The site on this target, a response regulator transcription factor from Actinomycetes, poses a problem of mixed chemistry. Basic and acidic side chains, small hydroxyl groups and hydrophobic residues share one mostly helical surface, so a binder has to cover nonpolar atoms without leaving buried polar groups unpaired.

The target sequence, which may be one domain of the protein, is: MTERLMDLVSTGRATASPDPRLDRLSEREVEVLTRVGLGETNDEIASALHLSPATARTYVSRILAKLSARDRPELVVIAHRSGLVR

The starting design is a 92-residue minibinder: SVEKEIEEIQDIAMDAYDAGKDPEEILREEAKRYLKLKKKYGEKAAKELAERIRDAFIIAASPRAIKEFEEKYGIKVKSPEDFEKALKELAQ

All structures and effects described here are predicted, and none rests on a binding measurement. The binder meets the site with helices 1 and 3. Each step makes one swap in the running best and is judged against it. Target residues are labelled as such; all others belong to the binder.

Step 1 is D55Q, in helix 3, and its predicted effect is strongly negative. Asp55 lies against target Leu51 and Thr55 and hydrogen-bonds to target Ser52, including its backbone, and to target Thr55. With Gln55, the binder can no longer be placed on the target with confidence. A short carboxylate can accept several hydrogen bonds from closely spaced donors, an arrangement that a longer, neutral amide probably cannot reproduce.

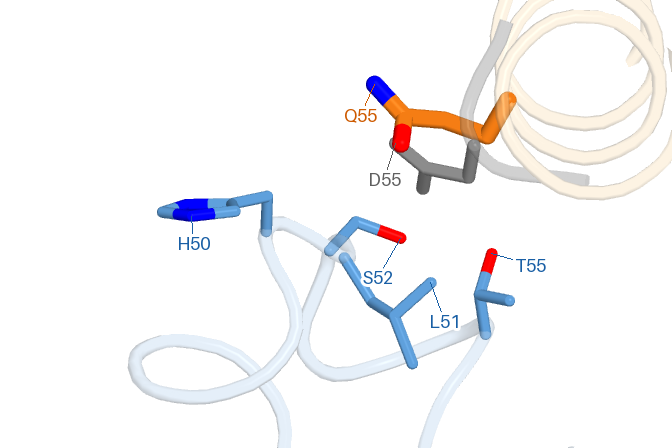
D55Q is shown with target His50, Leu51, Ser52 and Thr55, with the old side chain in gray, the new one in orange and target residues in blue. The close-ups each come from a single predicted structure, whose polar contacts are dashed; the text goes by what most predictions agree on, which may be fewer bonds.

In step 2, the helix 1 swap Y17E is predicted to be highly deleterious. Tyr17 only grazes target Arg28, yet the Glu17 variant has no reliable modelled binding mode. So slight a contact does not explain the loss; the ring may help to support neighbouring side chains within the binder.

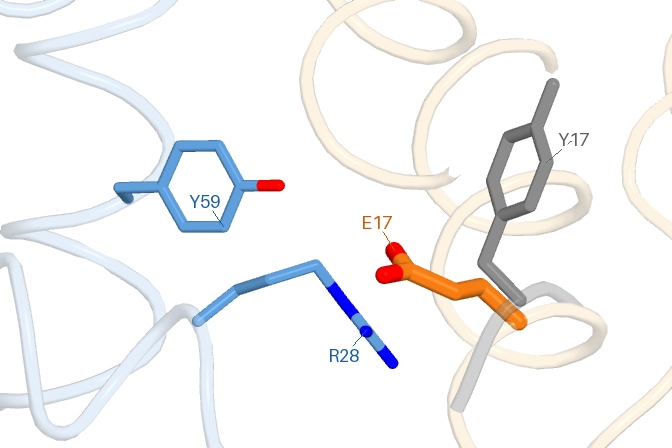
Y17E is shown near target Arg28 and Tyr59, with the variant superimposed on the earlier design's pose.

Step 3 reverses a charge in helix 1 with D11K, and the predicted effect is positive. Asp11 forms a salt bridge with target Arg62, whereas Lys11 rests against target Thr58. Nearby, Asp18 loses its contact with target Ser26. The bridge may be dispensable because Asp15 and Asp18 also pair with target Arg62 in the starting design, and lysine may ease repulsion on this acidic helix face while offering its methylene groups for packing. D11K is carried forward.

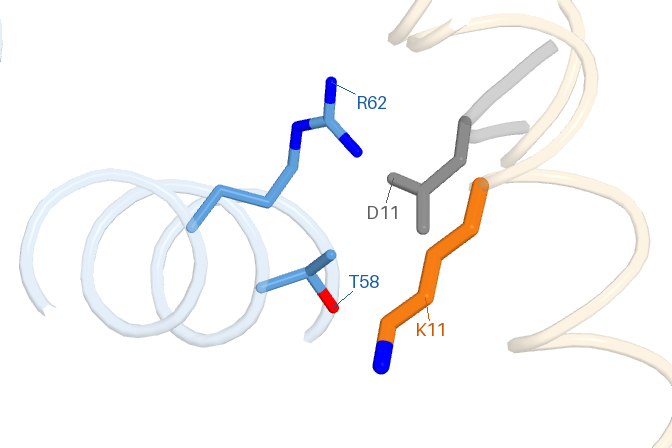
D11K is shown beside target Thr58 and Arg62.

Step 4, E51D in helix 3, is predicted to be deleterious. Glu51 leans on target Ser52, but Asp51 makes no lasting contact with the target. Since the charge is unchanged, the shorter reach is a likely cause, although aspartate's lower helix propensity could contribute.

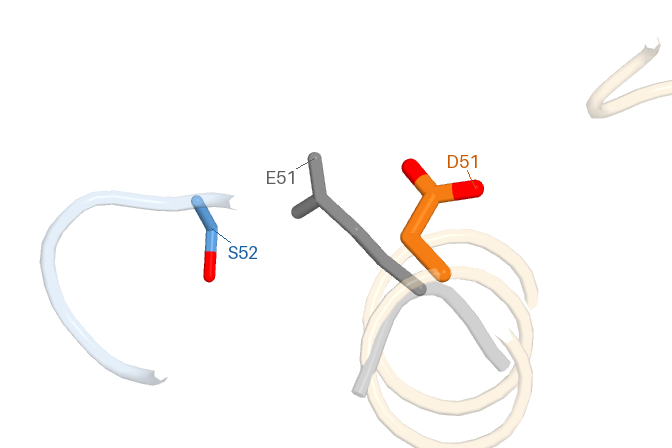
E51D is shown next to target Ser52.

For step 5, R52N in helix 3, the predicted effect is strongly negative. Arg52 lies across target Ala54 and hydrogen-bonds to target Thr55 and Thr58, while Asn52 merely brushes target Thr55. Lys11 also loses contact with target Thr58, though Met14 gains a backbone hydrogen bond to target Arg62. Asparagine can donate hydrogen bonds, but it appears too short to span the two threonines.

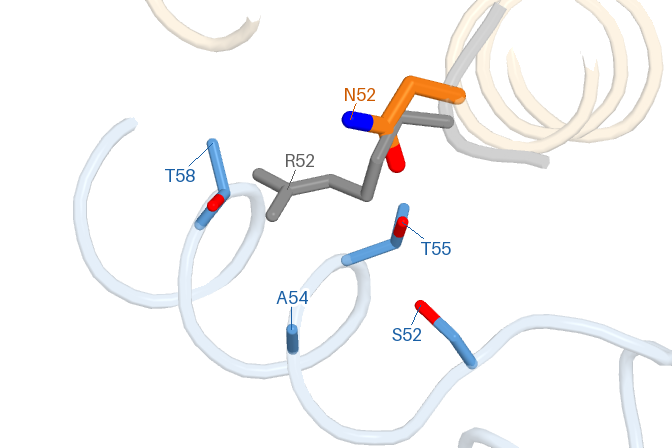
R52N is shown with target Ser52, Ala54, Thr55 and Thr58.

Step 6 makes R52Y at the same position and is predicted to be severely deleterious. Tyr52 has only glancing contact with target Ala54 and Thr55. The arginine's hydrogen bonds are gone, as is the contact between Lys11 and target Thr58. Bulk alone seems insufficient, since a rigid ring with one hydroxyl offers neither the flexibility nor the multiple donors of arginine.

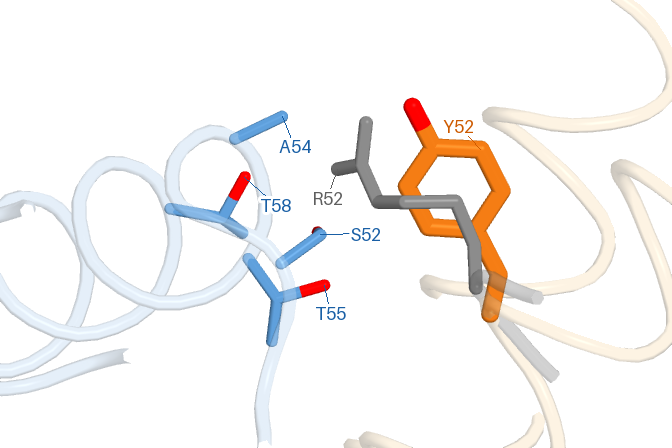
R52Y is shown among target Ser52, Ala54, Thr55 and Thr58.

In step 7, E7Y in helix 1 has a negative predicted effect. Both Glu7 and Tyr7 only skim target Thr58, and the contact changes lie elsewhere. Met14 and Ile59 gain backbone hydrogen bonds to target Arg62 and Ser26, respectively, and Lys78 meets target His50. Meanwhile, target Thr58 loses both its packing with Lys11 and its hydrogen bond from Arg52. This suggests a shift in seating in which the new contacts do not make up for the old.

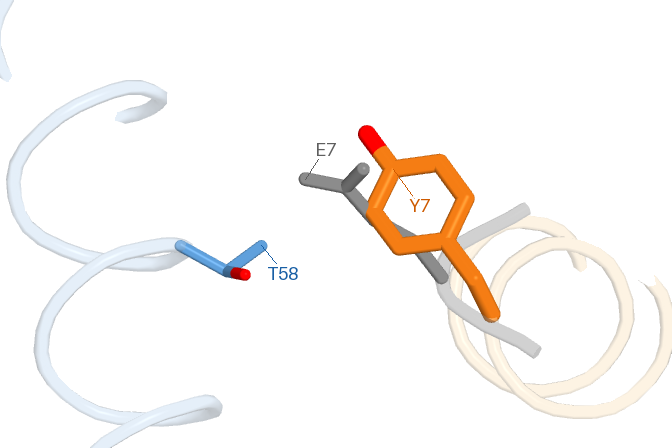
E7Y is shown near target Thr58.

Step 8 introduces Q10D in helix 1, with a large negative predicted effect. Gln10 hydrogen-bonds to target Thr55, whereas Asp10 finds no stable partner on the target. Arg52 loses its packing against target Ala54 and its bond to target Thr55, and Lys11 leaves target Thr58. A new backbone hydrogen bond between Ile59 and target Ser26, together with contact between Lys78 and target His50, apparently does not compensate.

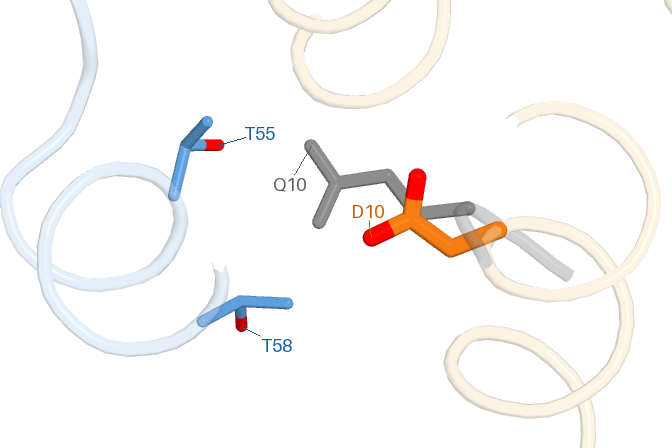
Q10D is shown with target Thr55 and Thr58.

Step 9, Q10E, is predicted to be strongly deleterious as well. Glu10 lacks the bond to target Thr55 and scarcely reaches target Thr58, and the same Arg52 and Lys11 contacts disappear. Glutamate matches glutamine in length, so shortening cannot account for both results at this position. More plausibly, either acid removes a useful hydrogen-bond donor and adds a charge that diverts Arg52 from the target.

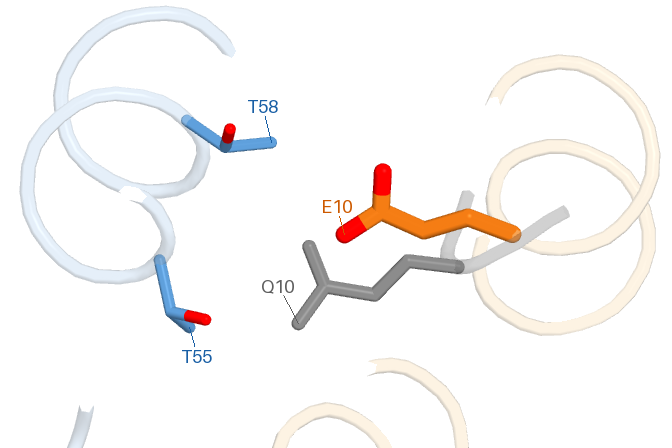
Q10E is shown beside target Thr55 and Thr58.

In step 10, M14F in helix 1 is predicted to be highly beneficial. Met14 and Phe14 both sit against target Thr58, Tyr59 and Arg62, so the partners are unchanged. The gain presumably comes from fit: a broad, rigid ring can cover the threonine methyl group, tyrosine ring and arginine stem while giving up less flexibility than methionine. The improvement comes despite Lys11 losing contact with target Thr58. The running best becomes D11K/M14F.

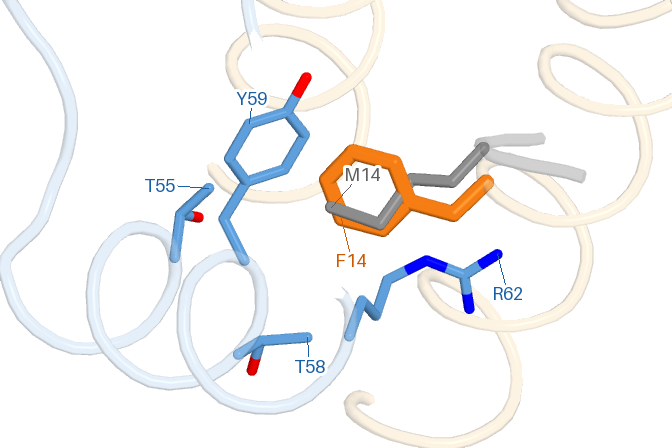
M14F is shown with target Thr55, Thr58, Tyr59 and Arg62.

Step 11 makes the adjacent swap D15Y, and the predicted effect is negative. The salt bridge from Asp15 to target Arg62 gives way to simple packing of Tyr15 against that residue. Charge pairing appears to be worth more here than aromatic contact, perhaps especially now that position 11 no longer supplies an acid.

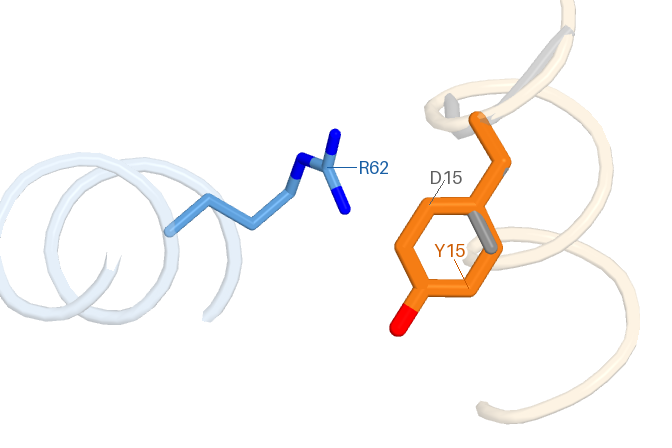
D15Y is shown next to target Arg62.

Step 12, D55G in helix 3, is predicted to be severely deleterious. Glycine removes the side chain that packs against target Leu51 and bonds to target Ser52 and Thr55, and no dependable model of the complex results. It may also loosen the helix, but the similar result with helix-friendly glutamine points to loss of the aspartate's hydrogen bonds as the shared cause.

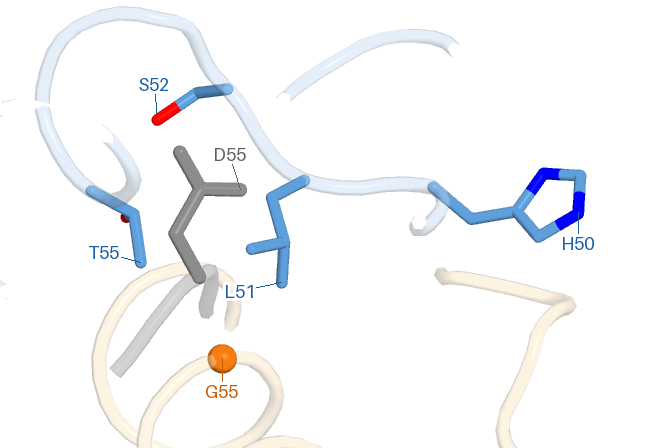
D55G is shown with target His50, Leu51, Ser52 and Thr55.

For step 13, F14I in helix 1, the predicted effect is negative. Ile14 still meets target Tyr59 and Arg62 but loses the packing that Phe14 makes with target Thr58. The smaller, beta-branched side chain is hydrophobic, yet it seems to cover only part of the patch.

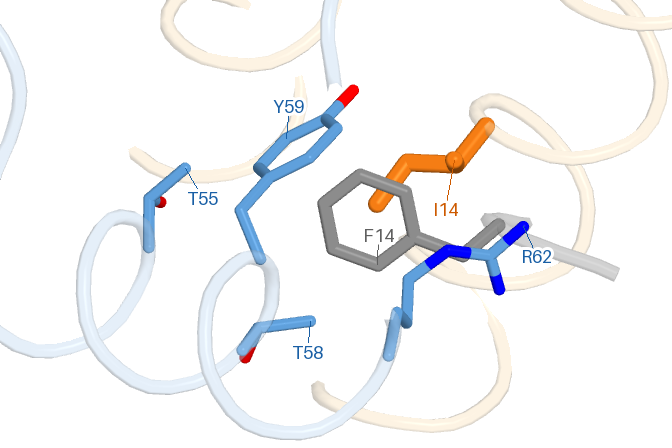
F14I is shown among target Thr55, Thr58, Tyr59 and Arg62.

Step 14 brings I59F into helix 3, and the predicted effect is strongly negative. Ile59 nestles against target Arg28, Leu51 and Tyr59. Phe59 keeps these partners, adds target Val32 and Leu49, and forms a backbone hydrogen bond with target Arg28. These contacts do not explain the outcome. The larger ring may strain the fit, and in any case touching more of the target does not guarantee better predicted binding.

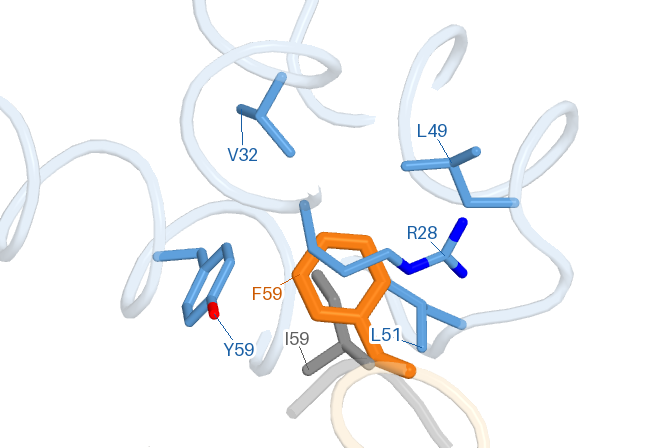
I59F is shown with target Arg28, Val32, Leu49, Leu51 and Tyr59.

Step 15 repeats R52Y, now with Phe14 present, and is predicted to be deleterious. Tyr52 just grazes target Ala54 and replaces neither of the arginine's hydrogen bonds to target Thr55 and Thr58. The penalty is milder than in step 6, possibly because Phe14 steadies the interface, but arginine is preferred in both backgrounds.

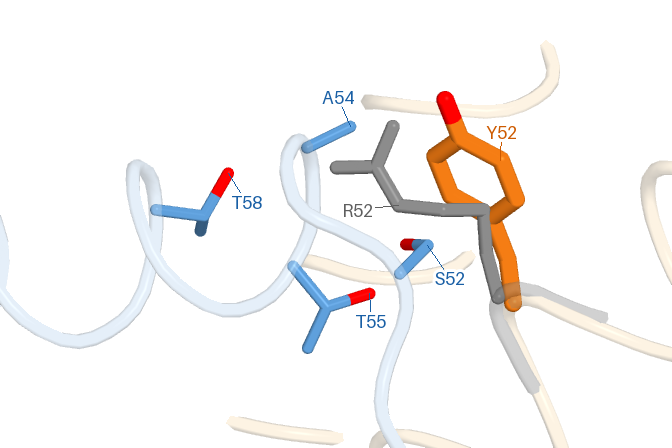
R52Y is shown beside target Ser52, Ala54, Thr55 and Thr58.

In step 16, the loop swap K21E is predicted to be essentially neutral. Neither Lys21 nor Glu21 engages the target consistently, which probably explains why even a charge reversal matters little. The running best keeps Lys21.

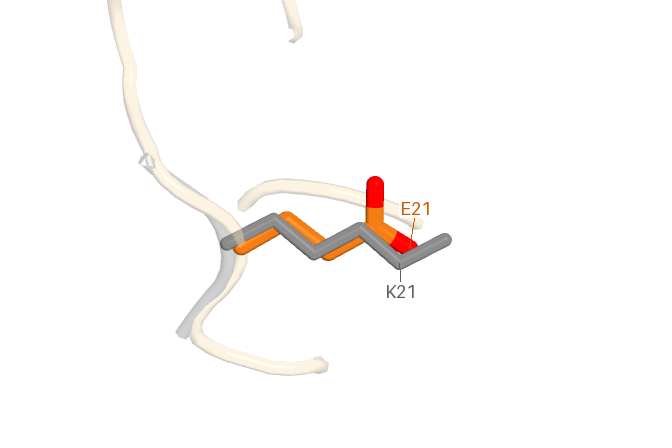
K21E is shown with no target residue close enough to be drawn.

Step 17 is F14Q in helix 1, and its predicted effect is strongly negative. Where Phe14 covers target Thr58, Tyr59 and Arg62, Gln14 leaves the placement of the whole binder uncertain. Glutamine is close to methionine in size, so its polarity is the likelier problem. Taken together, the variants at this position suggest a need for nonpolar surface, best met by the aromatic ring.

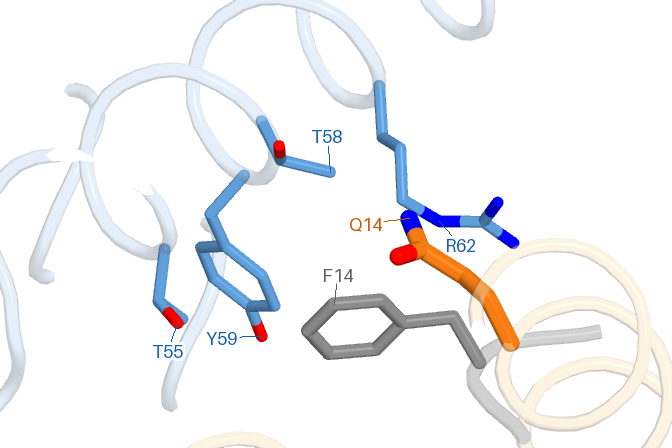
F14Q is shown with target Thr55, Thr58, Tyr59 and Arg62, with the variant superimposed on the earlier design's pose.

The best design overall is D11K/M14F, which has a confidently modelled interface and is predicted to be a large improvement on the start. Its sequence is: SVEKEIEEIQKIAFDAYDAGKDPEEILREEAKRYLKLKKKYGEKAAKELAERIRDAFIIAASPRAIKEFEEKYGIKVKSPEDFEKALKELAQ

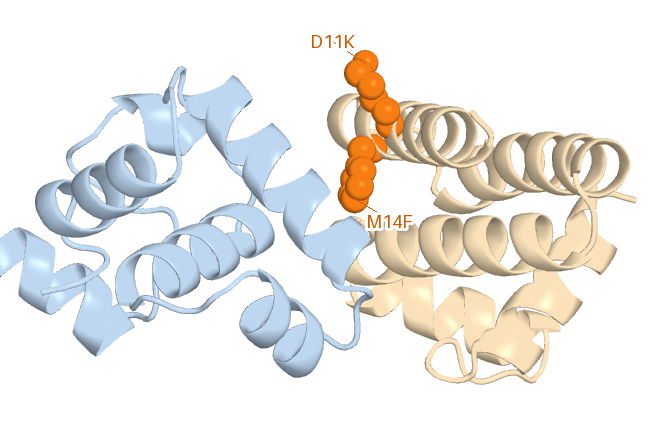
The whole final complex is shown with the target in pale blue, the binder in pale orange and the side chains changed by D11K/M14F as orange spheres.

The predictions favor a binder that pairs fitted hydrophobic packing with a precise polar network. Position 14 does best with phenylalanine over target Thr58, Tyr59 and Arg62, while position 59 prefers isoleucine to phenylalanine against target Arg28, Leu51 and Tyr59. The network centres on target Thr55 and calls for a neutral amide at Gln10, a long, flexible donor at Arg52 that also reaches target Thr58, and a short carboxylate at Asp55 that also holds target Ser52.

Around this core, the predictions favor an acid at position 15 facing target Arg62, lysine over aspartate at position 11, and retention of Glu7, Tyr17 and Glu51. In the final model, Asp18 pairs with target Arg62 and Lys66 despite lying near the like-charged target Glu29, and Ile58 rests on target Leu51, but no step tests either position. The changes to avoid are acids at positions 10 and 17, a polar or smaller side chain at 14, aromatic bulk at 7, 15, 52 or 59, and swaps that give up the hydrogen bonds to target Ser52, Thr55 and Thr58.